# Editing a minibinder against a COQ10 START domain protein

A phenylalanine juts from a helix of the target, offering a broad aromatic ring to anything that settles beside it. The target is a coenzyme Q-binding protein COQ10 START domain-containing protein from Rhodospirillales, and its designed partner is a helical minibinder of 87 residues. All structures and binding outcomes described here come from computation, not from measurement.

Target sequence: MGLSGRFAAEFPGLAASSLFAVASDIESYPLFIPWCRSARVLADDGDVRQVENHFGAGPVDMRFLTRAQADPPHSLSITSDDGPFRSFRLDWTFREGHVEARYHISLRSPLLQGLAAFGMPEVERRIVSQFRQRVRDLHGV

Starting binder sequence: SFTKKMLRNIARSMVRTLRRLYPGVERPSGELRRKKRRVERLFDEIMAKGDDATEEEYTELLEEAAEMSRLLRAARAEEEREARRRR

That ring belongs to target Phe118, part of a largely nonpolar helical surface running from Pro110 to Pro121, with target Pro59 and Val60 alongside. The binder meets this site with its first and third helices and with Phe2, in a loop. Each step edits the parent sequence, meaning the best design so far, and is compared with it.

## Step 1: Leucine in place of Arg73

Arg73, on the binder's third helix, rests against target Pro121. With leucine in its place, the design is a poorer predicted binder, and the edit is dropped. No reliable bound arrangement emerges, so there are no new contacts to read. Leucine is chemically suited to a proline ring, but it may lack arginine's reach.

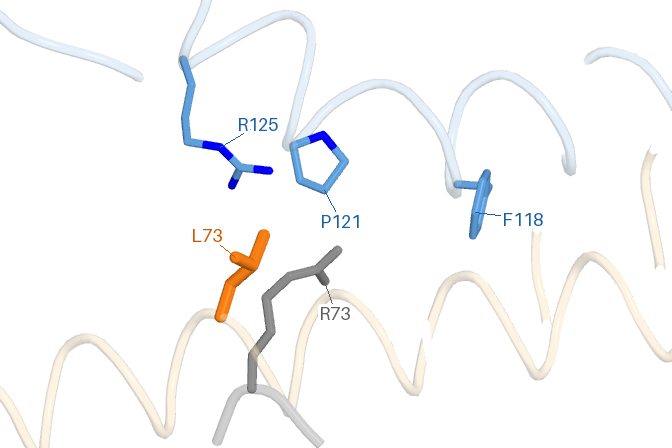
Leucine (orange) in place of binder Arg73 (gray), with target Phe118, Pro121 and Arg125 in blue. Here and below, any dashes link polar atoms that lie close in one sampled model; the discussion ignores those that don't recur across predictions.

## Step 2: Proline in place of Arg73

The same arginine, the binder's contact with target Pro121, now becomes proline. Predicted affinity decreases, and arginine stays. The variant cannot be placed on the target with confidence. Proline lacks a backbone hydrogen bond donor, so it may disturb the helix as well as shorten the side chain.

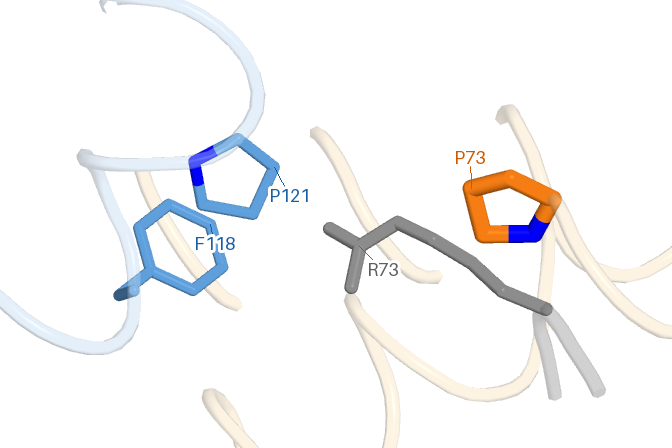
Proline in place of binder Arg73, beside target Phe118 and Pro121.

## Step 3: Leucines in place of Met6 and Ala66

Leucine replaces both binder Met6, which touches target Pro59, and binder Ala66, which lies against target Ala117 and Phe118. The pair is inferior by the score, and neither edit is kept. The binding geometry becomes uncertain. Crowding at position 66 is plausible, but this step alone cannot separate the edits.

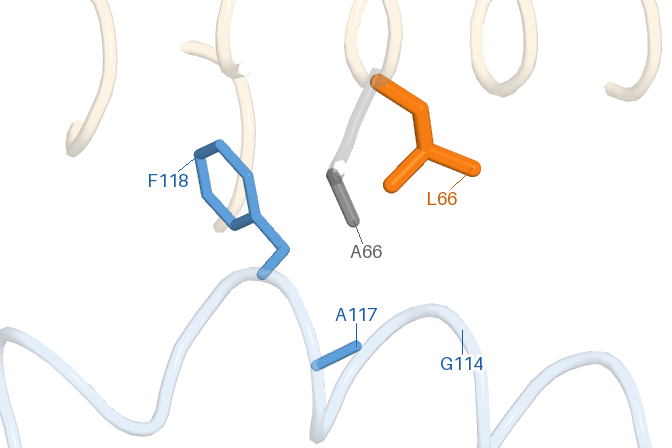
Leucine in place of binder Ala66, with target Gly114, Ala117 and Phe118.

## Step 4: Tyrosine in place of Ala65

Binder Ala65 meets target Phe118 from the third helix. A tyrosine here gives a design that is predicted to bind worse, so alanine remains. No dependable complex is modelled. Aromatic rings can pack well together, but a space that suits a methyl group probably cannot hold a phenol ring.

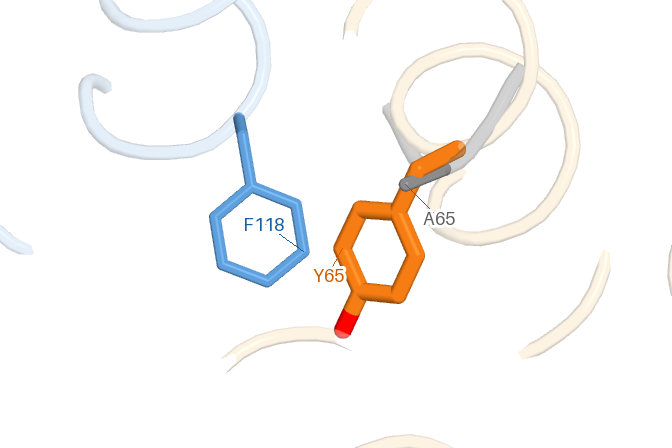
Tyrosine in place of binder Ala65, overlaid on the parent's pose near target Phe118.

## Step 5: Tyrosine in place of Ile10

On the binder's first helix, tyrosine replaces Ile10, which only grazes target Pro59 and Leu115. The modelled interface deteriorates, and the parent sequence stands. The variant has no well-defined position on the target. Light contact need not mean spare room, and tyrosine may be too bulky here.

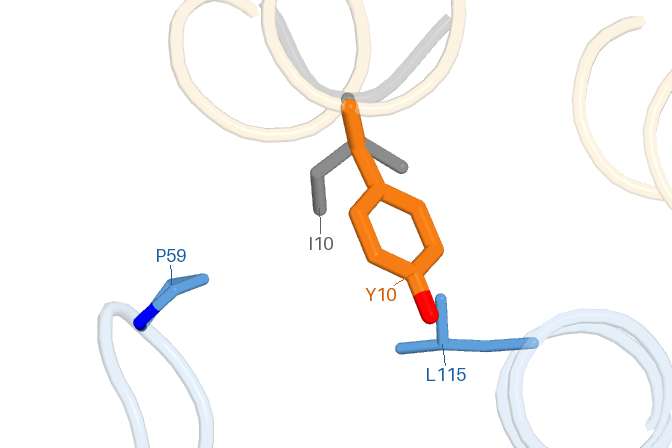
Tyrosine in place of binder Ile10, superimposed on the parent's pose with target Pro59 and Leu115.

## Step 6: Isoleucine in place of Thr59

Binder Thr59, in the third helix, sits against target Pro110 and Leu111. With isoleucine there, predicted affinity is about the same, and threonine is retained. Isoleucine touches the same target residues. Both side chains branch close to the backbone, which suggests that shape matters more here than threonine's hydroxyl.

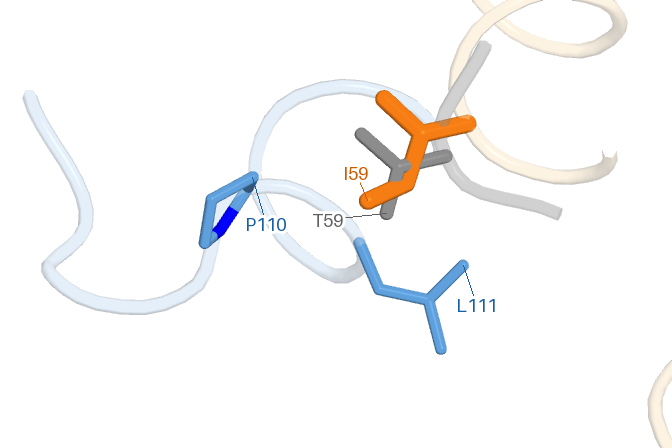
Isoleucine in place of binder Thr59, next to target Pro110 and Leu111.

## Step 7: Methionine in place of Tyr58

Methionine replaces the neighbouring binder residue, Tyr58, which just brushes target Leu111. The result is a poorer predicted binder and is set aside. It yields no trustworthy pose, and so faint an original contact hardly explains the loss. The ring may instead help hold the binder's own helices together.

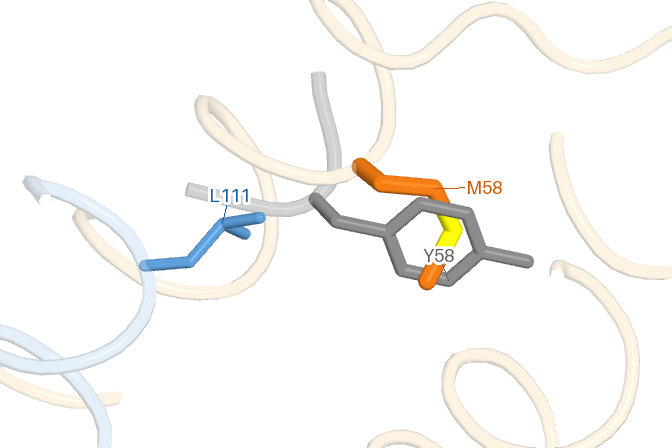
Methionine in place of binder Tyr58, near target Leu111.

## Step 8: Glutamate in place of Gly24, glycine in place of Ser69

Binder Gly24, which has no lasting contact with the target, becomes glutamate, while binder Ser69, which touches target Phe118, becomes glycine. The variant is roughly level by the score and is not carried forward. Neither new residue holds a contact with the target. The serine contact therefore looks dispensable, although one edit could be offsetting the other.

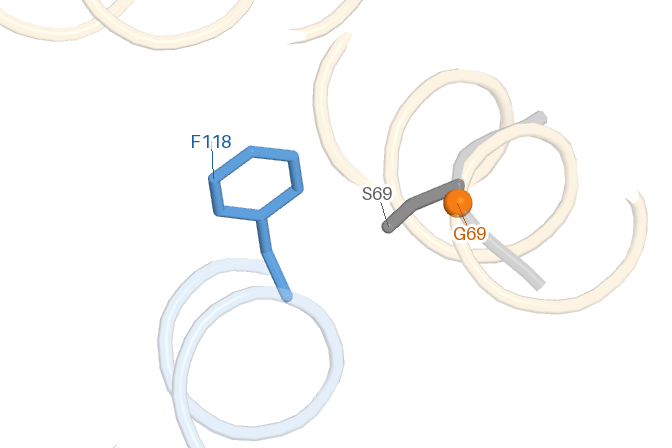
Glycine in place of binder Ser69, with target Phe118.

## Step 9: Leucine in place of Ala66

Leucine now goes in alone at binder Ala66, whose methyl group meets target Ala117 and Phe118. Predicted affinity decreases, and alanine stays. No convincing bound pose is found. The helices probably approach too closely here to admit leucine, and this edit could be enough to account for step 3.

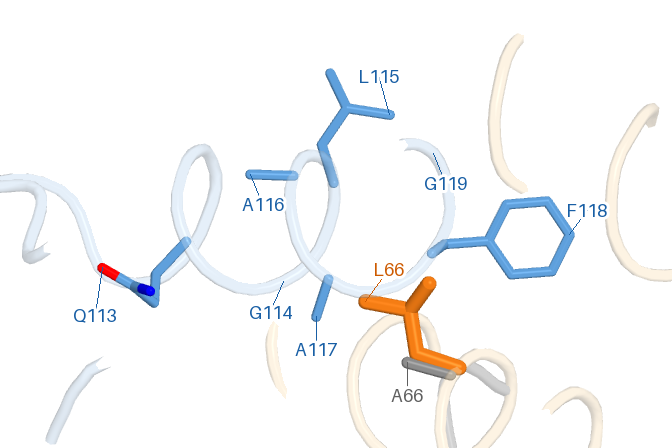
Leucine in place of binder Ala66, laid over the parent's pose along target residues Gln113 to Gly119.

## Step 10: Glutamine in place of Met6

Binder Met6 leans on target Pro59 from the first helix. With glutamine in its place, the design is predicted to bind better and becomes the parent sequence. Gln6 keeps the proline contact, and farther along the helix, binder Thr17 now meets target Phe118. Glutamine's methylene groups can lie against proline while its amide faces water, which may suit the rim of the site. The added contact hints that the helix also settles a little differently.

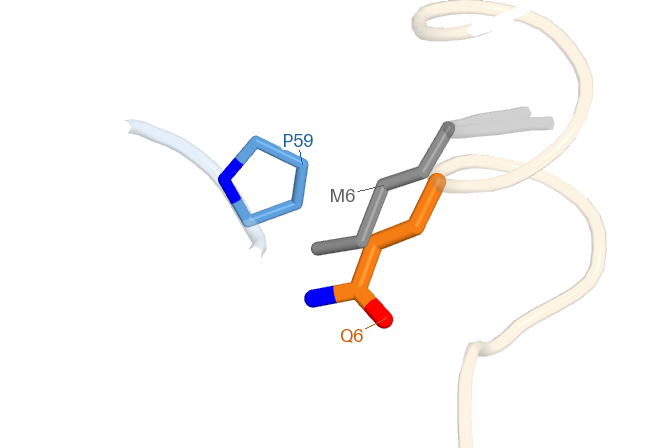
Glutamine in place of binder Met6, beside target Pro59.

## Step 11: Asparagine in place of Glu55, alanine in place of Arg73

These edits sit at opposite ends of the third helix's binding face. Asparagine replaces binder Glu55, which lies against target Leu111, and alanine replaces binder Arg73, which reaches target Pro121. The modelled interface deteriorates sharply, and both edits are discarded. The binder's placement is no longer clear. Shortening both side chains may loosen both ends at once, though the share of each edit is unknown.

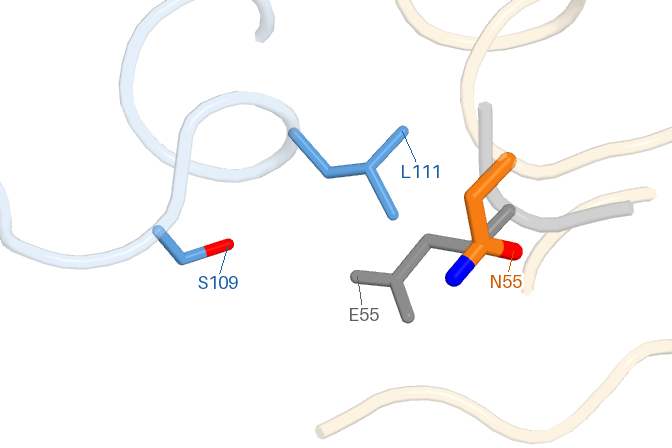
Asparagine in place of binder Glu55, with target Ser109 and Leu111.

## Step 12: Phenylalanine in place of Leu62

Phenylalanine replaces binder Leu62, which contacts target Leu111 and Gly114 from the third helix. Predicted affinity increases greatly, and the edit joins Gln6 in the parent sequence. Phe62 keeps those contacts and extends to target Leu115, which binder Met14 now touches too. Because glycine has no side chain, target Gly114 probably leaves a hollow between the leucines, and a flat ring may fill it more completely than leucine does.

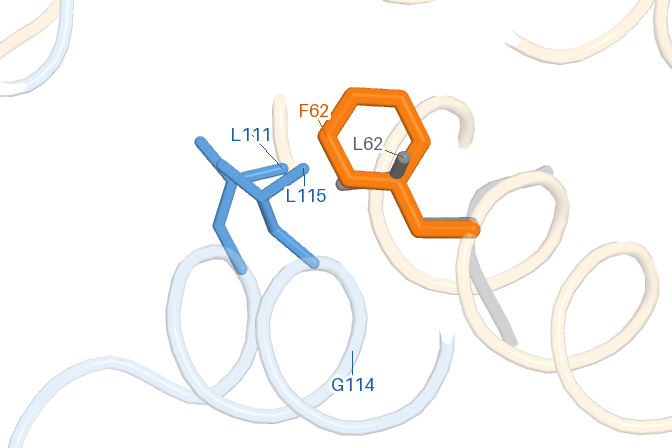
Phenylalanine in place of binder Leu62, among target Leu111, Gly114 and Leu115.

## Step 13: Valine in place of Ile10

In the current parent, binder Ile10 rests on target Pro59. Trimming it to valine leaves predicted affinity essentially unchanged, and isoleucine is kept. Val10 only skims target Pro59 and Leu115. Taken with step 5, this suggests that the position tolerates a slightly smaller side chain more readily than a much larger one.

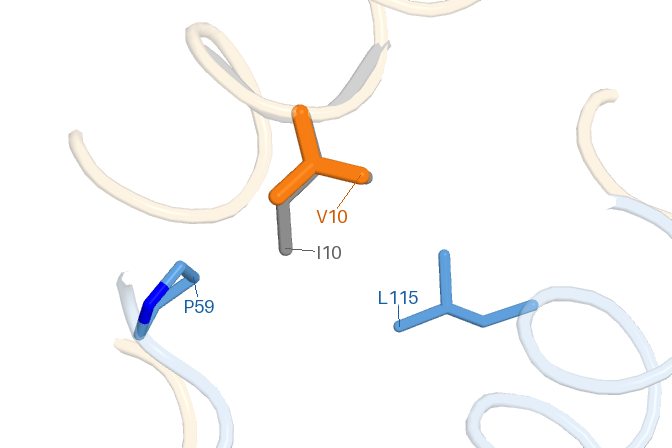
Valine in place of binder Ile10, near target Pro59 and Leu115.

## Step 14: Isoleucine in place of Leu32, alanine in place of Glu63

Leu32, on the binder's second helix, has no persistent target contact and becomes isoleucine. Glu63, on the third, lightly touches target Gly114 and becomes alanine. This design is a better predicted binder, and both edits enter the parent sequence. Ile32 stays off the target and Ala63 still only grazes Gly114, so the contacts do not explain the gain. Removing a charge beside a nonpolar surface could help, as could altered packing within the binder, but neither edit is tested alone.

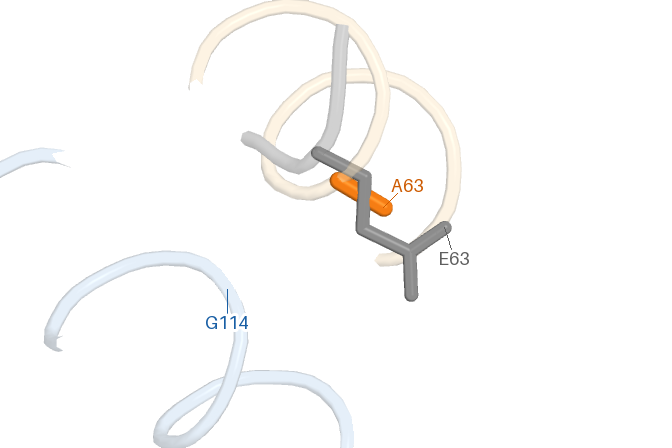
Alanine in place of binder Glu63, with target Gly114.

## Step 15: Phenylalanine in place of Thr17

Binder Thr17 touches target Phe118 from the first helix. With phenylalanine there, the design is predicted to bind about as well, and threonine remains. Phe17 contacts the same ring and finds no further partner. There seems to be room for bulk at this position, but little extra surface for it to cover.

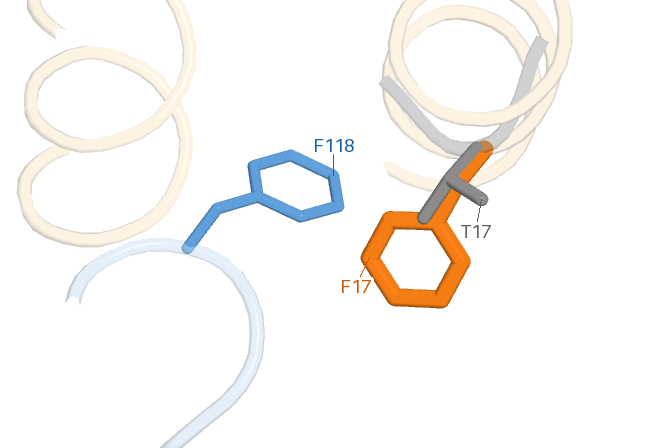
Phenylalanine in place of binder Thr17, beside target Phe118.

## Step 16: Isoleucine in place of Ala66

Isoleucine replaces binder Ala66, which still sits against target Ala117 and Phe118. The variant is far inferior by the score and is dropped. No reliable complex is predicted. As with leucine, the likely trouble is a larger side chain wedging binder and target apart, and isoleucine's branching near the backbone may make it harder still to accommodate.

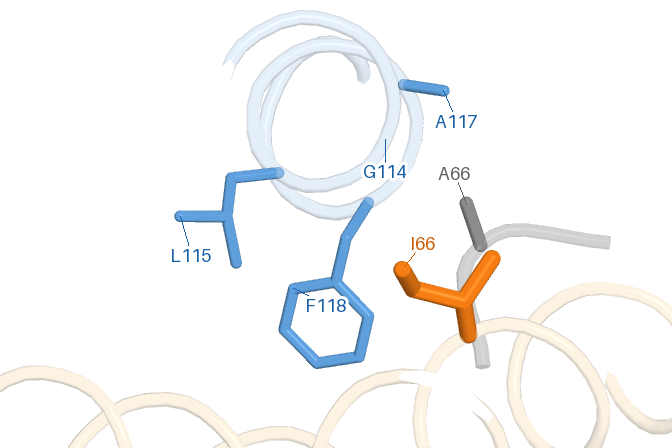
Isoleucine in place of binder Ala66, with target Gly114, Leu115, Ala117 and Phe118.

## The resulting design

The best design overall comes from step 14. It carries glutamine in place of Met6, isoleucine in place of Leu32, phenylalanine in place of Leu62 and alanine in place of Glu63. It is a far better predicted binder than the starting design, and its interface is modelled with confidence.

Final binder sequence: SFTKKQLRNIARSMVRTLRRLYPGVERPSGEIRRKKRRVERLFDEIMAKGDDATEEEYTELFAEAAEMSRLLRAARAEEEREARRRR

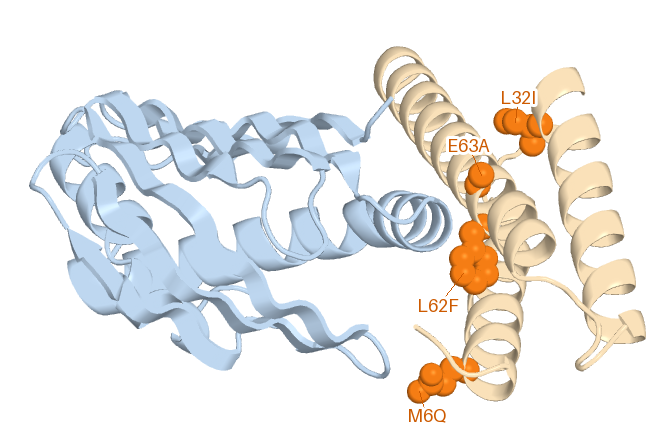
The whole final complex, with the target in pale blue, the binder in pale orange and side chains that differ from the start as orange spheres.

## What this target wants from a binder

The predictions favor a mostly nonpolar face whose side chains match the contours of the target helix. The clearest preference is for phenylalanine at binder position 62, over target Leu111 and Gly114. A turn away, binder positions 65 and 66 sit against target Phe118 and favor alanine over the larger residues tried. Binder Met14, Thr17, Leu18 and Ser69 also surround that ring, with some latitude at position 17 and perhaps at 69.

At the other end of the site, binder Phe2 covers target Pro59, Val60, Leu111 and Leu112, while binder Leu7, Glu55 and Thr59 gather around Leu111. Phe2, Leu7, Met14 and Leu18 are never varied, so their value is inferred from contacts alone. Beside target Pro59, the predictions favor glutamine over methionine at binder position 6. Modest branched side chains serve at binder positions 10 and 59, and Ile32 and Ala63 are supported only as a pair.

Binder Tyr58 is worth keeping despite its faint contact. So is Arg73, whose long side chain reaches target Pro121 and fares better than the replacements tried, even with the like charge of target Arg125 nearby. The predictions argue against proline or leucine at binder position 73, against shortening 55 and 73 together, against tyrosine at 10 or 65, and especially against added bulk at 66.